The target is a bacterial MIP18 family-like domain-containing protein. Its binding site is mostly loops, including the stretches from Glu18 to Gly20, Thr47 to Leu53 and Pro83 to His85, with Trp99 near the end of the chain.

Target sequence: MVAEKEVWEALKQVIDPELGVNIVDLGLVYEVHCTPEGRVQVKMTMTTPACPLSRYLTDAVEAALWRLDGVSAVDVQLVWDPPWHAGMMTEEAKRALGWIR

The starting design was a 91-residue minibinder that faced this site with its third and fourth helices: REEMLREFDRRFERLAESAPGDLRRFIRRIRRRLKRELRKGLRDYRDQNRLMESIDREIREFLGDRMPEYYPHYLGLHTIVLNRILWYFAQ

Modelled complex:
């Protein structure tokens, strides 16, 4: 069985190679669900539908989740609703991008 | 704010200088297009996505069969454009 907290921590280690900021602080992870059987389900999006690295990023997420103890299956779903917008980023993400101090 | 605008211009120019002739001119053309589009104003995330998709398509069409050779320039250009558009909305 995988704790949801451990999933979120693993996802925070996944860096969007285009922006150089982790996907959790970018607000790209919409849902995380862990079943008793060890299935980890993640719904995530991209900053734009035109993201050239979407497959790279979803592969990186899958790899990070498979490394967790107790994982029996990983399901990463790329979704587009609601559309992502910059307001979904944390202050840390904006600071990492150099937009604020 | 003005410091960030100069930084974006510098990123575009650095990428352009790393590119050969016609790609260098193309990168500068994309910068001019982006400035023009942002001057018109973007209202919401739909305008953002539409512009990003349009510019991405223009880059892909320009590179065509050369995409494997110039993939790093494609990624660099896409990244600069995206960051610039996102920064517009953060203002």
């Amino acid at each position: 069985m995988v704790a949801e907290k451990e999933v979120w921590e693993a996802l925070k280690q996944v860096i969007d190679p285009e922006l150089g900021v982790n996907i959790v602080d970018l607000g790209l992870v919409y849902e995380v669900h862990c079943t008793p059987e060890g299935r980890v389900q993640v719904k995530m999006t991209m900053t734009t539908p035109a993201c050239p690295l979407s497959r790279y990023l979803t592969d990186a997420v899958e790899a990070a989740l498979w490394r967790l103890d107790g994982v029996s299956a990983v399901d990463v779903q790329l979704v587009w609703d609601p559309p992502w917008h910059a307001g979904m980023m944390t202050e840390e993400a904006k600071r990492a991008l150099g937009w604020i101090r | 704010r003005e410091e960030m605008l100069r930084e974006f211009d510098r990123r575009f120019e650095r990428l352009a200088e790393s590119a050969p002739g016609d790609l260098r001119r193309f990168i500068r053309r994309i910068r001019r297009r982006l400035k023009r589009e942002l001057r018109k104003g973007l209202r919401d995330y739909r305008d953002q996505n539409r512009l990003m998709e349009s510019i991405d398509r223009e880059i892909r069409e320009f590179l065509g069969d050369r995409m494997p050779e110039y993939y790093p320039h494609y990624l660099g250009l896409h990244t600069i454009v995206l960051n610039r558009i996102l920064w517009y909305f953060a203002q």

All structures and binding effects here were computed, not measured. Each mutant was made from the best design so far and compared with it. The residues being changed belong to the binder, and the residues they touch belong to the target.

The first mutant combined E53F, D56W and W87Y. On helix 3, Glu53 grazed the target's Pro49 and Ala50, and Asp56 grazed Ala50, while Trp87 on helix 4 rested against Trp99. The predicted direction for binding was downward. No reliable bound arrangement emerged, though two new aromatic rings may have crowded the Pro49 loop.

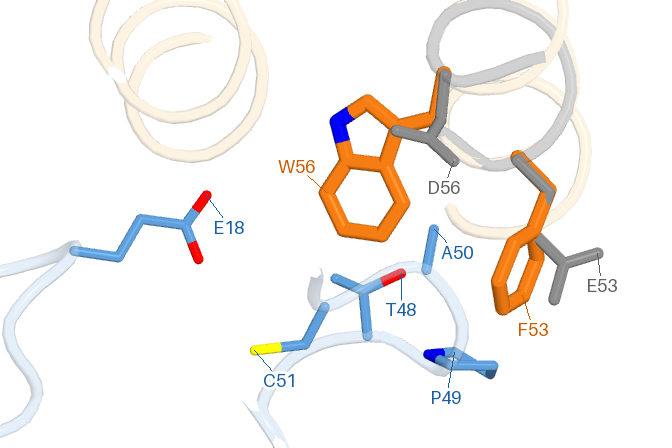
E53F and D56W, overlaid on the earlier design's pose near Pro49 and Ala50, with old side chains gray, new ones orange and target residues blue. In every panel, a dashed line is a polar contact in that particular model; the text counts only contacts that most of the models share.

E53F came next with L82H and L86K. On helix 4, Leu82 lay against the target's Glu18 and Thr48, and Leu86 against Leu19, Trp84 and Trp99. The computed guess was that this weakened binding. The binder's placement became uncertain, perhaps because a charged lysine suited that greasy cluster poorly.

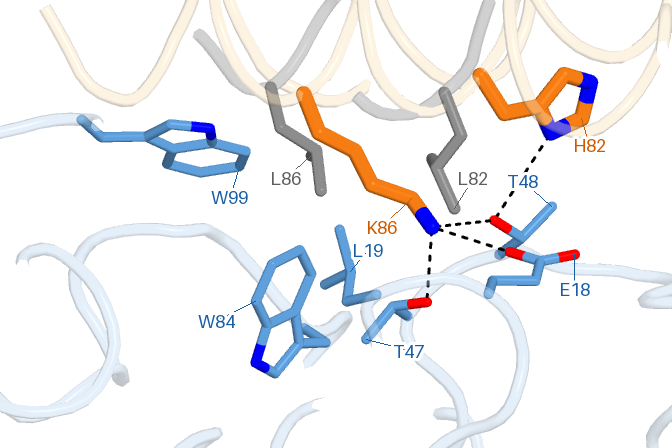
L86K and L82H with the target's Glu18, Leu19, Trp84 and Trp99.

Another mutant paired E53F with L82M and L86F, keeping both leucine positions hydrophobic. The model's output was impaired binding. Again there was no trustworthy complex, hinting that shape mattered as well as greasiness, although E53F could equally have been responsible.

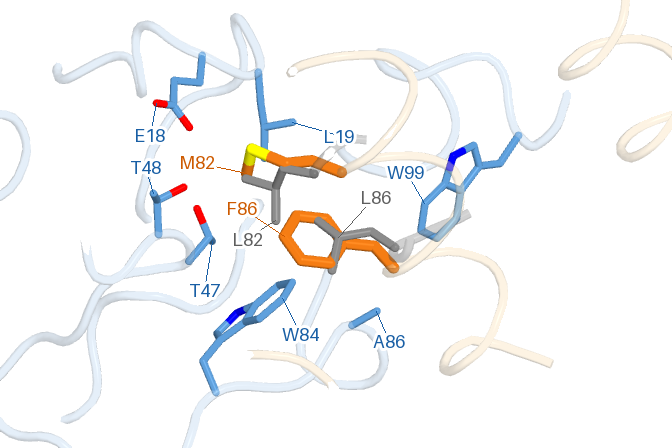
L86F and L82M with the target's Leu19, Thr48, Trp84 and Trp99.

E53R, Y74N and N83P followed. Besides Glu53, these replaced helix 4's Tyr74, which leaned on the target's Pro52, and Asn83, which brushed Leu97 and Trp99. Owing to these changes, the modelled complex weakened. Its geometry was unresolved, but proline lacks the backbone NH that a helix needs and may have distorted this one.

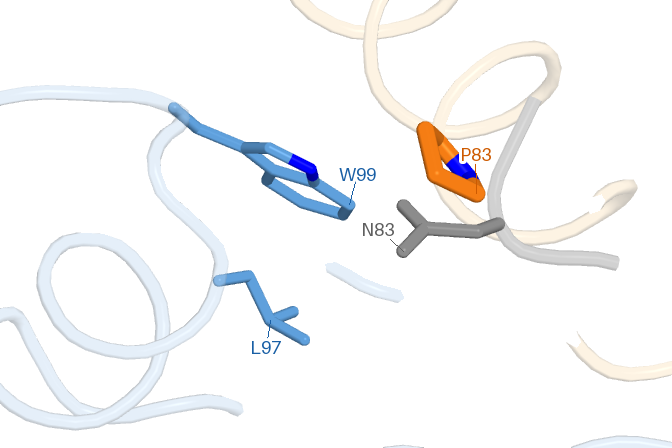
N83P, overlaid on the earlier design's pose, with the target's Leu97 and Trp99.

Then came R60E, H78F and L86M. Arg60 on helix 3 skimmed the target's Pro52. His78 on helix 4 hydrogen-bonded to Glu18 and the Ala50 backbone while touching Ala50 and Pro52, and Leu86 sat in its hydrophobic cluster. With these changes, the complex was expected to form less readily. No dependable pose appeared, possibly because phenylalanine could not supply the histidine's hydrogen bonds.

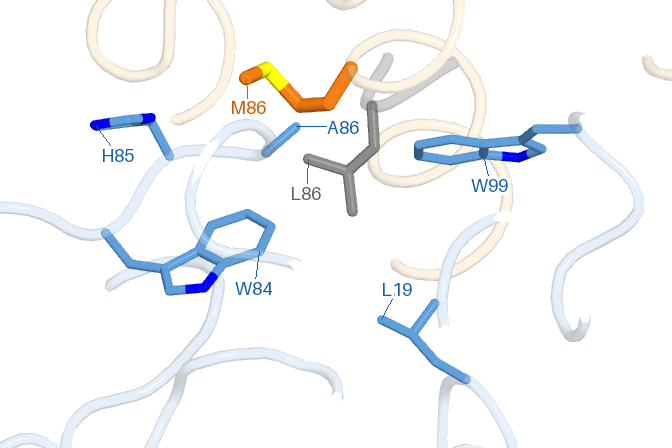
L86M, overlaid on the earlier design's pose, with the target's Leu19, Trp84 and Trp99.

L82H was then tried alone, replacing the leucine beside the target's Glu18 and Thr48. Predicted binding went down. This change by itself left the docking uncertain, suggesting that a flat, polar ring was a poor substitute for leucine there.

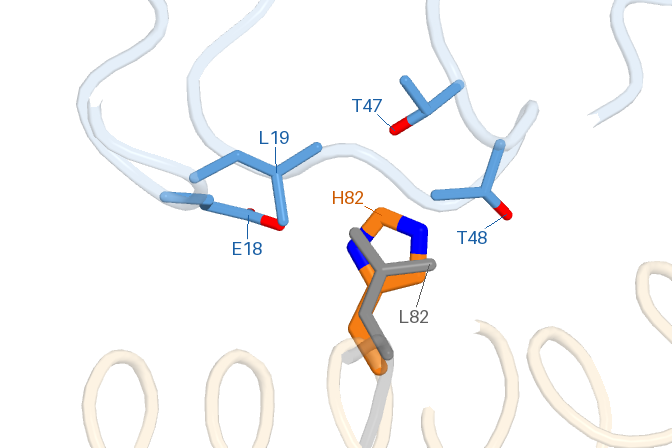
L82H with the target's Glu18, Leu19, Thr47 and Thr48.

The next mutant carried E53R, Y71F and L86R. Like Glu53, Tyr71 on helix 4 made only glancing contact, in its case with the target's Pro52 and Leu53, whereas Leu86 was nestled against Leu19 and the tryptophans. The calculation suggested weaker binding. It settled on no clear pose, and a charge in that cluster was again a plausible cause.

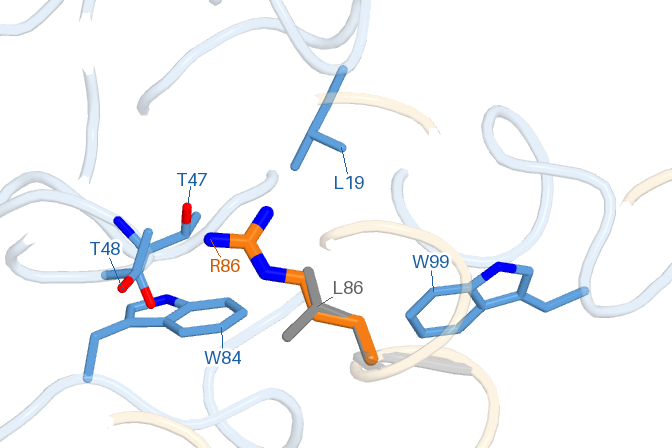
L86R, overlaid on the earlier design's pose, with the target's Leu19, Trp84 and Trp99.

N83R on its own replaced the asparagine that lightly brushed the target's Leu97 and Trp99. The model returned greatly improved binding, and this became the best design so far. Arg83 hydrogen-bonded to the backbone of Glu18 and Leu19 and lay against Leu19. The binder's Thr79 also gained hydrogen bonds to Glu18, while Leu82 lost touch with Thr48. Arginine's length and hydrogen-bond donors probably let it reach the loop's carbonyls and anchor the helix.

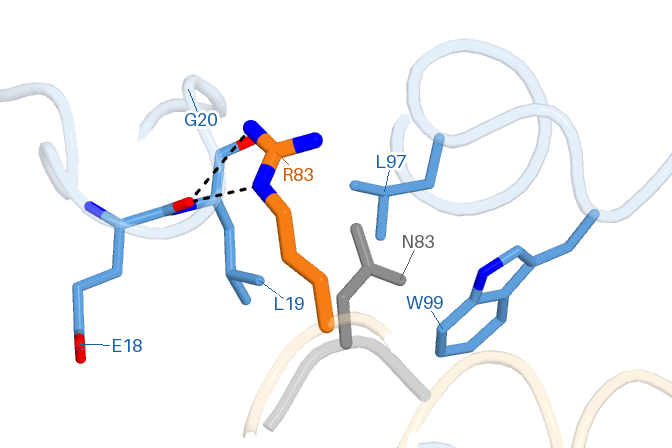
N83R with the target's Glu18, Leu19, Gly20, Leu97 and Trp99.

With Arg83 in place, M4I joined H78F and L86M. Met4 on helix 1 grazed the target's Leu97, His78 still bonded to Glu18 and Ala50, and Leu86 kept its hydrophobic neighbors. As a result of the changes, the computed complex weakened sharply. The pose became unreliable, as it had when H78F and L86M appeared together before, so their effects could not be separated.

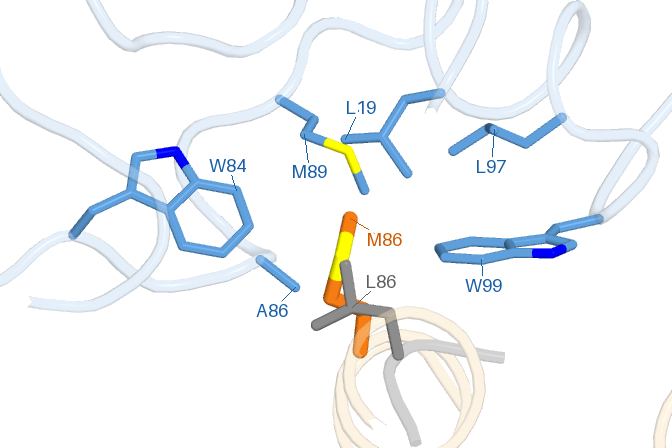
L86M with the target's Leu19, Trp84, Met89 and Trp99.

L75I, L82F and L86F altered the leucines along helix 4. Leu75 touched the target's Pro52 and Leu53, Leu82 touched Glu18, and Leu86 touched Leu19, Trp84 and Trp99. This complex was predicted to form far less readily. It had no convincing structure, perhaps because phenylalanines one turn apart were too bulky.

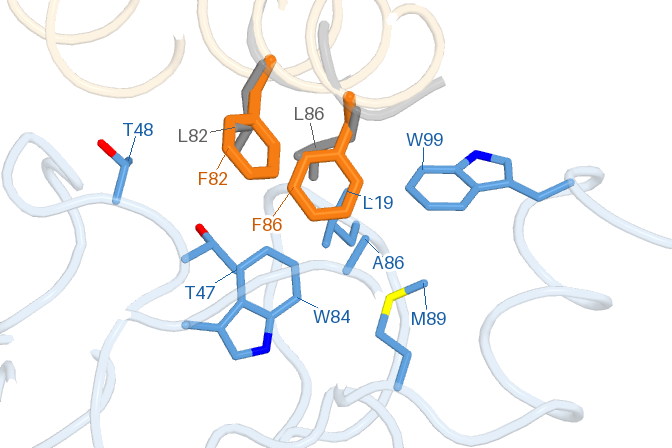
L86F and L82F with the target's Leu19, Thr48, Trp84 and Trp99.

Y45F, N49H and L75M came next. On helix 3, Tyr45 rested on the target's Pro83 and Asn49 on Pro49, while Leu75 met Pro52 and Leu53. Predicted binding moved upward, and all three changes were carried forward. Each kept its old contacts, while Phe45 added His85, His49 added a hydrogen bond to the Trp84 backbone, and Met75 added Glu18. Extending existing contacts probably helped, though no single change could be credited.

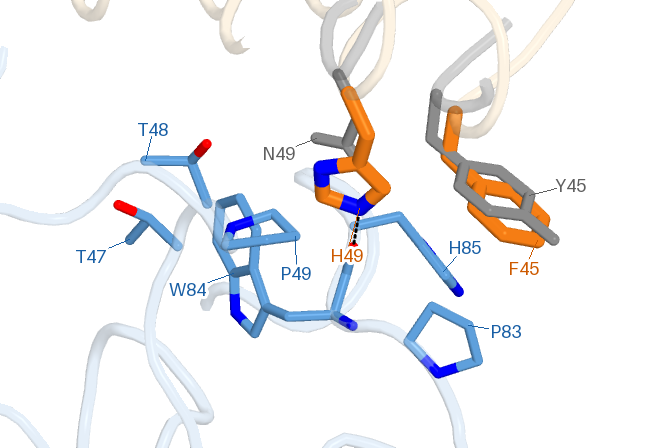
N49H and Y45F with the target's Pro49, Pro83, Trp84 and His85.

F45M, E53R and D56M all fell on helix 3. Phe45 lay against the target's Pro83 and His85, and by now Glu53 sat against Pro49 and Asp56 against Ala50. The computed verdict was much weaker binding. With no credible pose the cause stayed open, but losing the ring against Pro83 or the acidic side chains may have contributed.

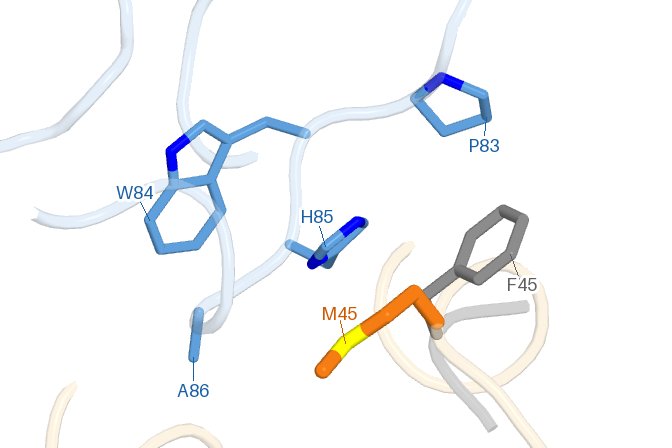
F45M with the target's Pro83, Trp84 and His85.

Y71W enlarged the ring that skimmed the target's Pro52 and Leu53. Modelled binding was essentially unaltered, and the change was not kept. Trp71 did settle against Pro52, but that contact apparently added little.

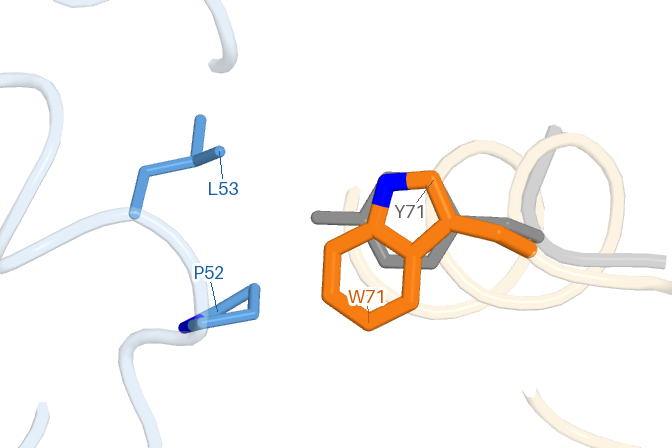
Y71W with the target's Pro52 and Leu53.

P68E replaced a helix 4 proline that had no lasting contact with the target. The predicted complex stayed about as it was, so the best design so far stood. Glu68 found no steady partner either, which likely explained the indifference.

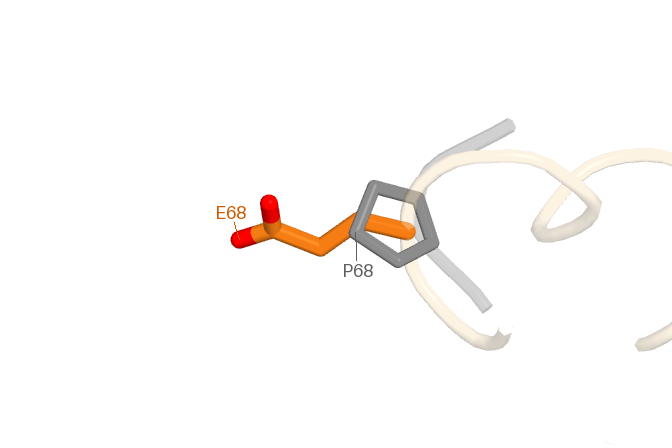
P68E, with no target residue close enough to be drawn.

R60I, M75R and A90T followed. Arg60 no longer touched the target consistently, Met75 spanned Glu18, Pro52 and Leu53, and Ala90 on helix 4 met Trp99. With these changes, the complex was expected to form much less readily. Ile60 stayed clear and Thr90 kept Trp99, but Arg75 held only Pro52 and Leu53. The binder's Leu82 gained Thr47, yet Asp56 left Ala50, His78 lost its hydrogen bond to Ala50, and Thr79 lost its backbone bond to Glu18. A charge on the nonpolar Pro52 patch may have nudged the helix out of position.

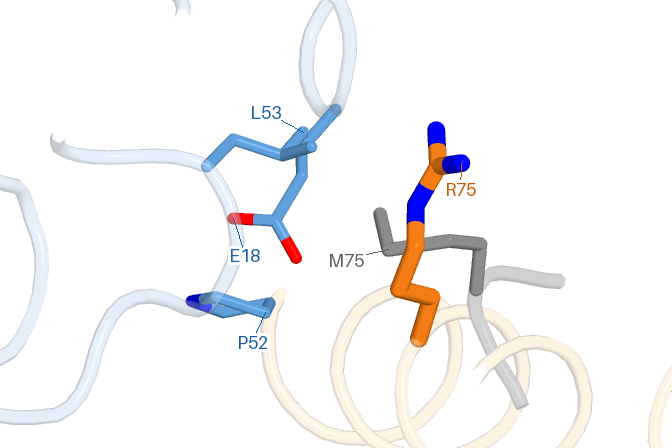
M75R with the target's Glu18, Pro52 and Leu53.

E53K, Y74N and R83G replaced the glutamate on the target's Pro49, the tyrosine on Pro52 and the arginine bonded to the Glu18 and Leu19 backbone. Predicted binding fell steeply. No firm pose remained, plausibly in part because glycine removed the arginine anchor and tends to loosen helices.

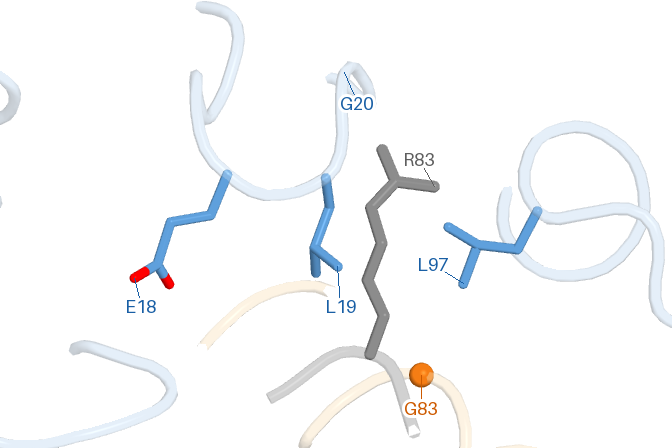
R83G with the target's Glu18, Leu19 and Gly20.

Next were R25E, L82F and R83K. Arg25 on helix 2 had no steady target contact, while Leu82 and Arg83 both engaged the Glu18 loop. The forecast was far weaker binding. The binder could not be placed reliably. Lysine kept the charge but lacked arginine's broad hydrogen-bonding head, although the other changes may have been to blame.

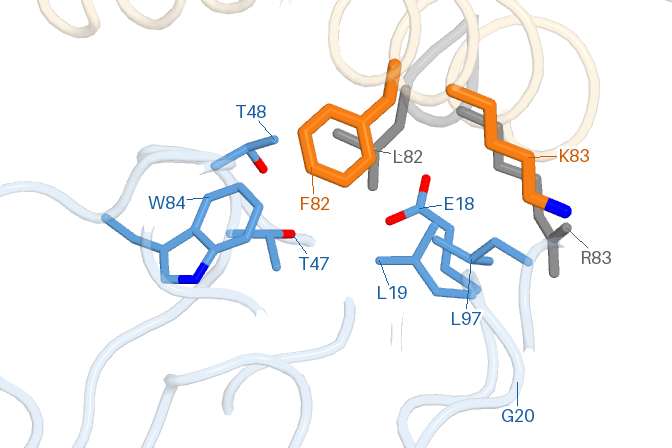
L82F and R83K with the target's Glu18, Leu19 and Thr48.

L42R, Y71W and L86I were tried together. Leu42 sat in a loop without steady target contact, Tyr71 grazed Pro52 and Leu53, and Leu86 met Leu19, Trp84 and Trp99. The model indicated improved binding, making this the best design so far. Arg42 stayed off the target, Trp71 rested on Pro52, and Ile86 kept the leucine's partners. The binder's Met4 gained Trp99, and Leu82 regained Thr48. Since Y71W alone had been neutral, the gain probably involved another change, perhaps a snugger fit from isoleucine.

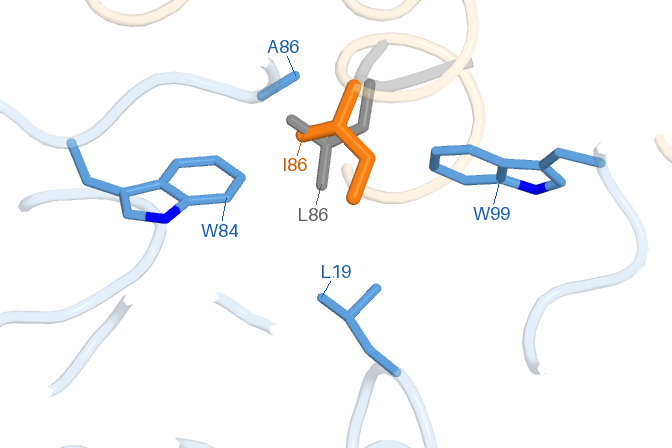
L86I with the target's Leu19, Trp84 and Trp99.

H49L, Y74V and F89Q came next. His49 touched the target's Pro49 and bonded to the Trp84 backbone, Tyr74 leaned on Pro52, and Phe89 on helix 4 brushed Ala86. Owing to these changes, the modelled complex weakened greatly. Gln89 met His85 and Ala86, hydrogen-bonding to the latter's backbone, but Leu49 touched only Pro83 and Val74 had no stable contact. The binder also lost Met4's contact with Trp99, Leu82's with Thr48 and His78's bond to Ala50. The new contacts at the edge apparently could not offset these losses.

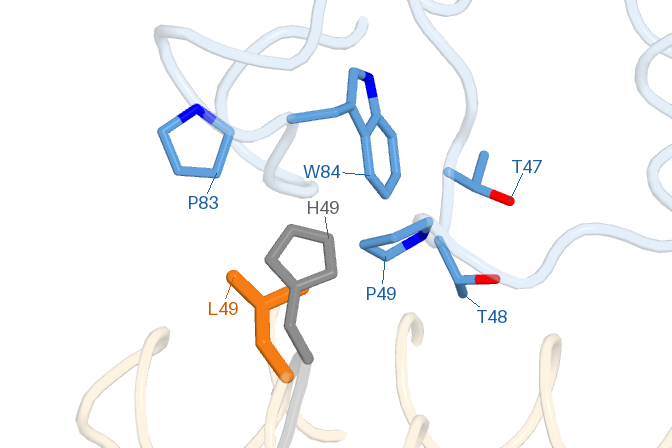
H49L with the target's Pro49, Pro83 and Trp84.

The best design overall therefore carried L42R, Y45F, N49H, Y71W, L75M, N83R and L86I. Its interface was modelled with confidence, and its predicted binding was far better than the starting design's: REEMLREFDRRFERLAESAPGDLRRFIRRIRRRLKRELRKGRRDFRDQHRLMESIDREIREFLGDRMPEYWPHYMGLHTIVLRRIIWYFAQ

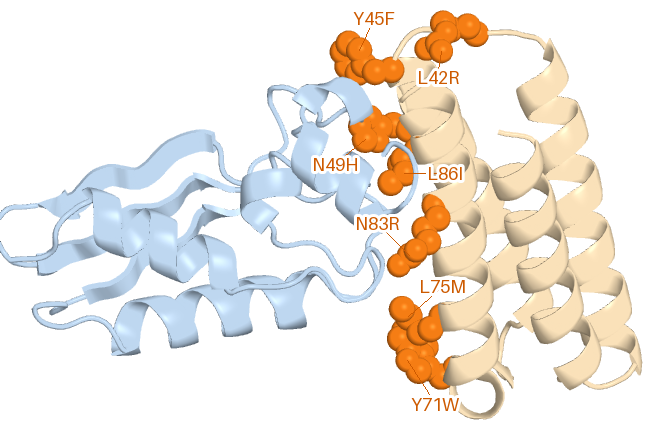
The final complex, with the target pale blue, the binder pale orange and side chains that differ from the start as orange spheres.

For this target, the predictions favored a binder that hydrogen-bonded to exposed loop backbone and covered the nonpolar patches nearby. The clearest preference was arginine at binder position 83, reaching the backbone of the target's Glu18 and Leu19. His78 and Thr79 also bonded to Glu18, with His78 bridging to Ala50. Binder position 82 favored leucine, and position 86 a branched aliphatic side chain against Leu19, Trp84 and Trp99, with Trp87 and Ala90 also covering Trp99.

Around the target's Pro52, the favored set was methionine at binder position 75 and aromatic rings at 71 and 74. On helix 3, it was Phe45 against Pro83, His49 bonding to the Trp84 backbone, and Met52, Glu53 and Asp56 along the loop from Thr48 to Ala50.

The predictions argued against histidine at 82 and, less firmly because these came in combinations, against positive charges at 75 or 86, phenylalanine at 78, 82 or 86, small residues at 74, and replacing Glu53 or Arg83.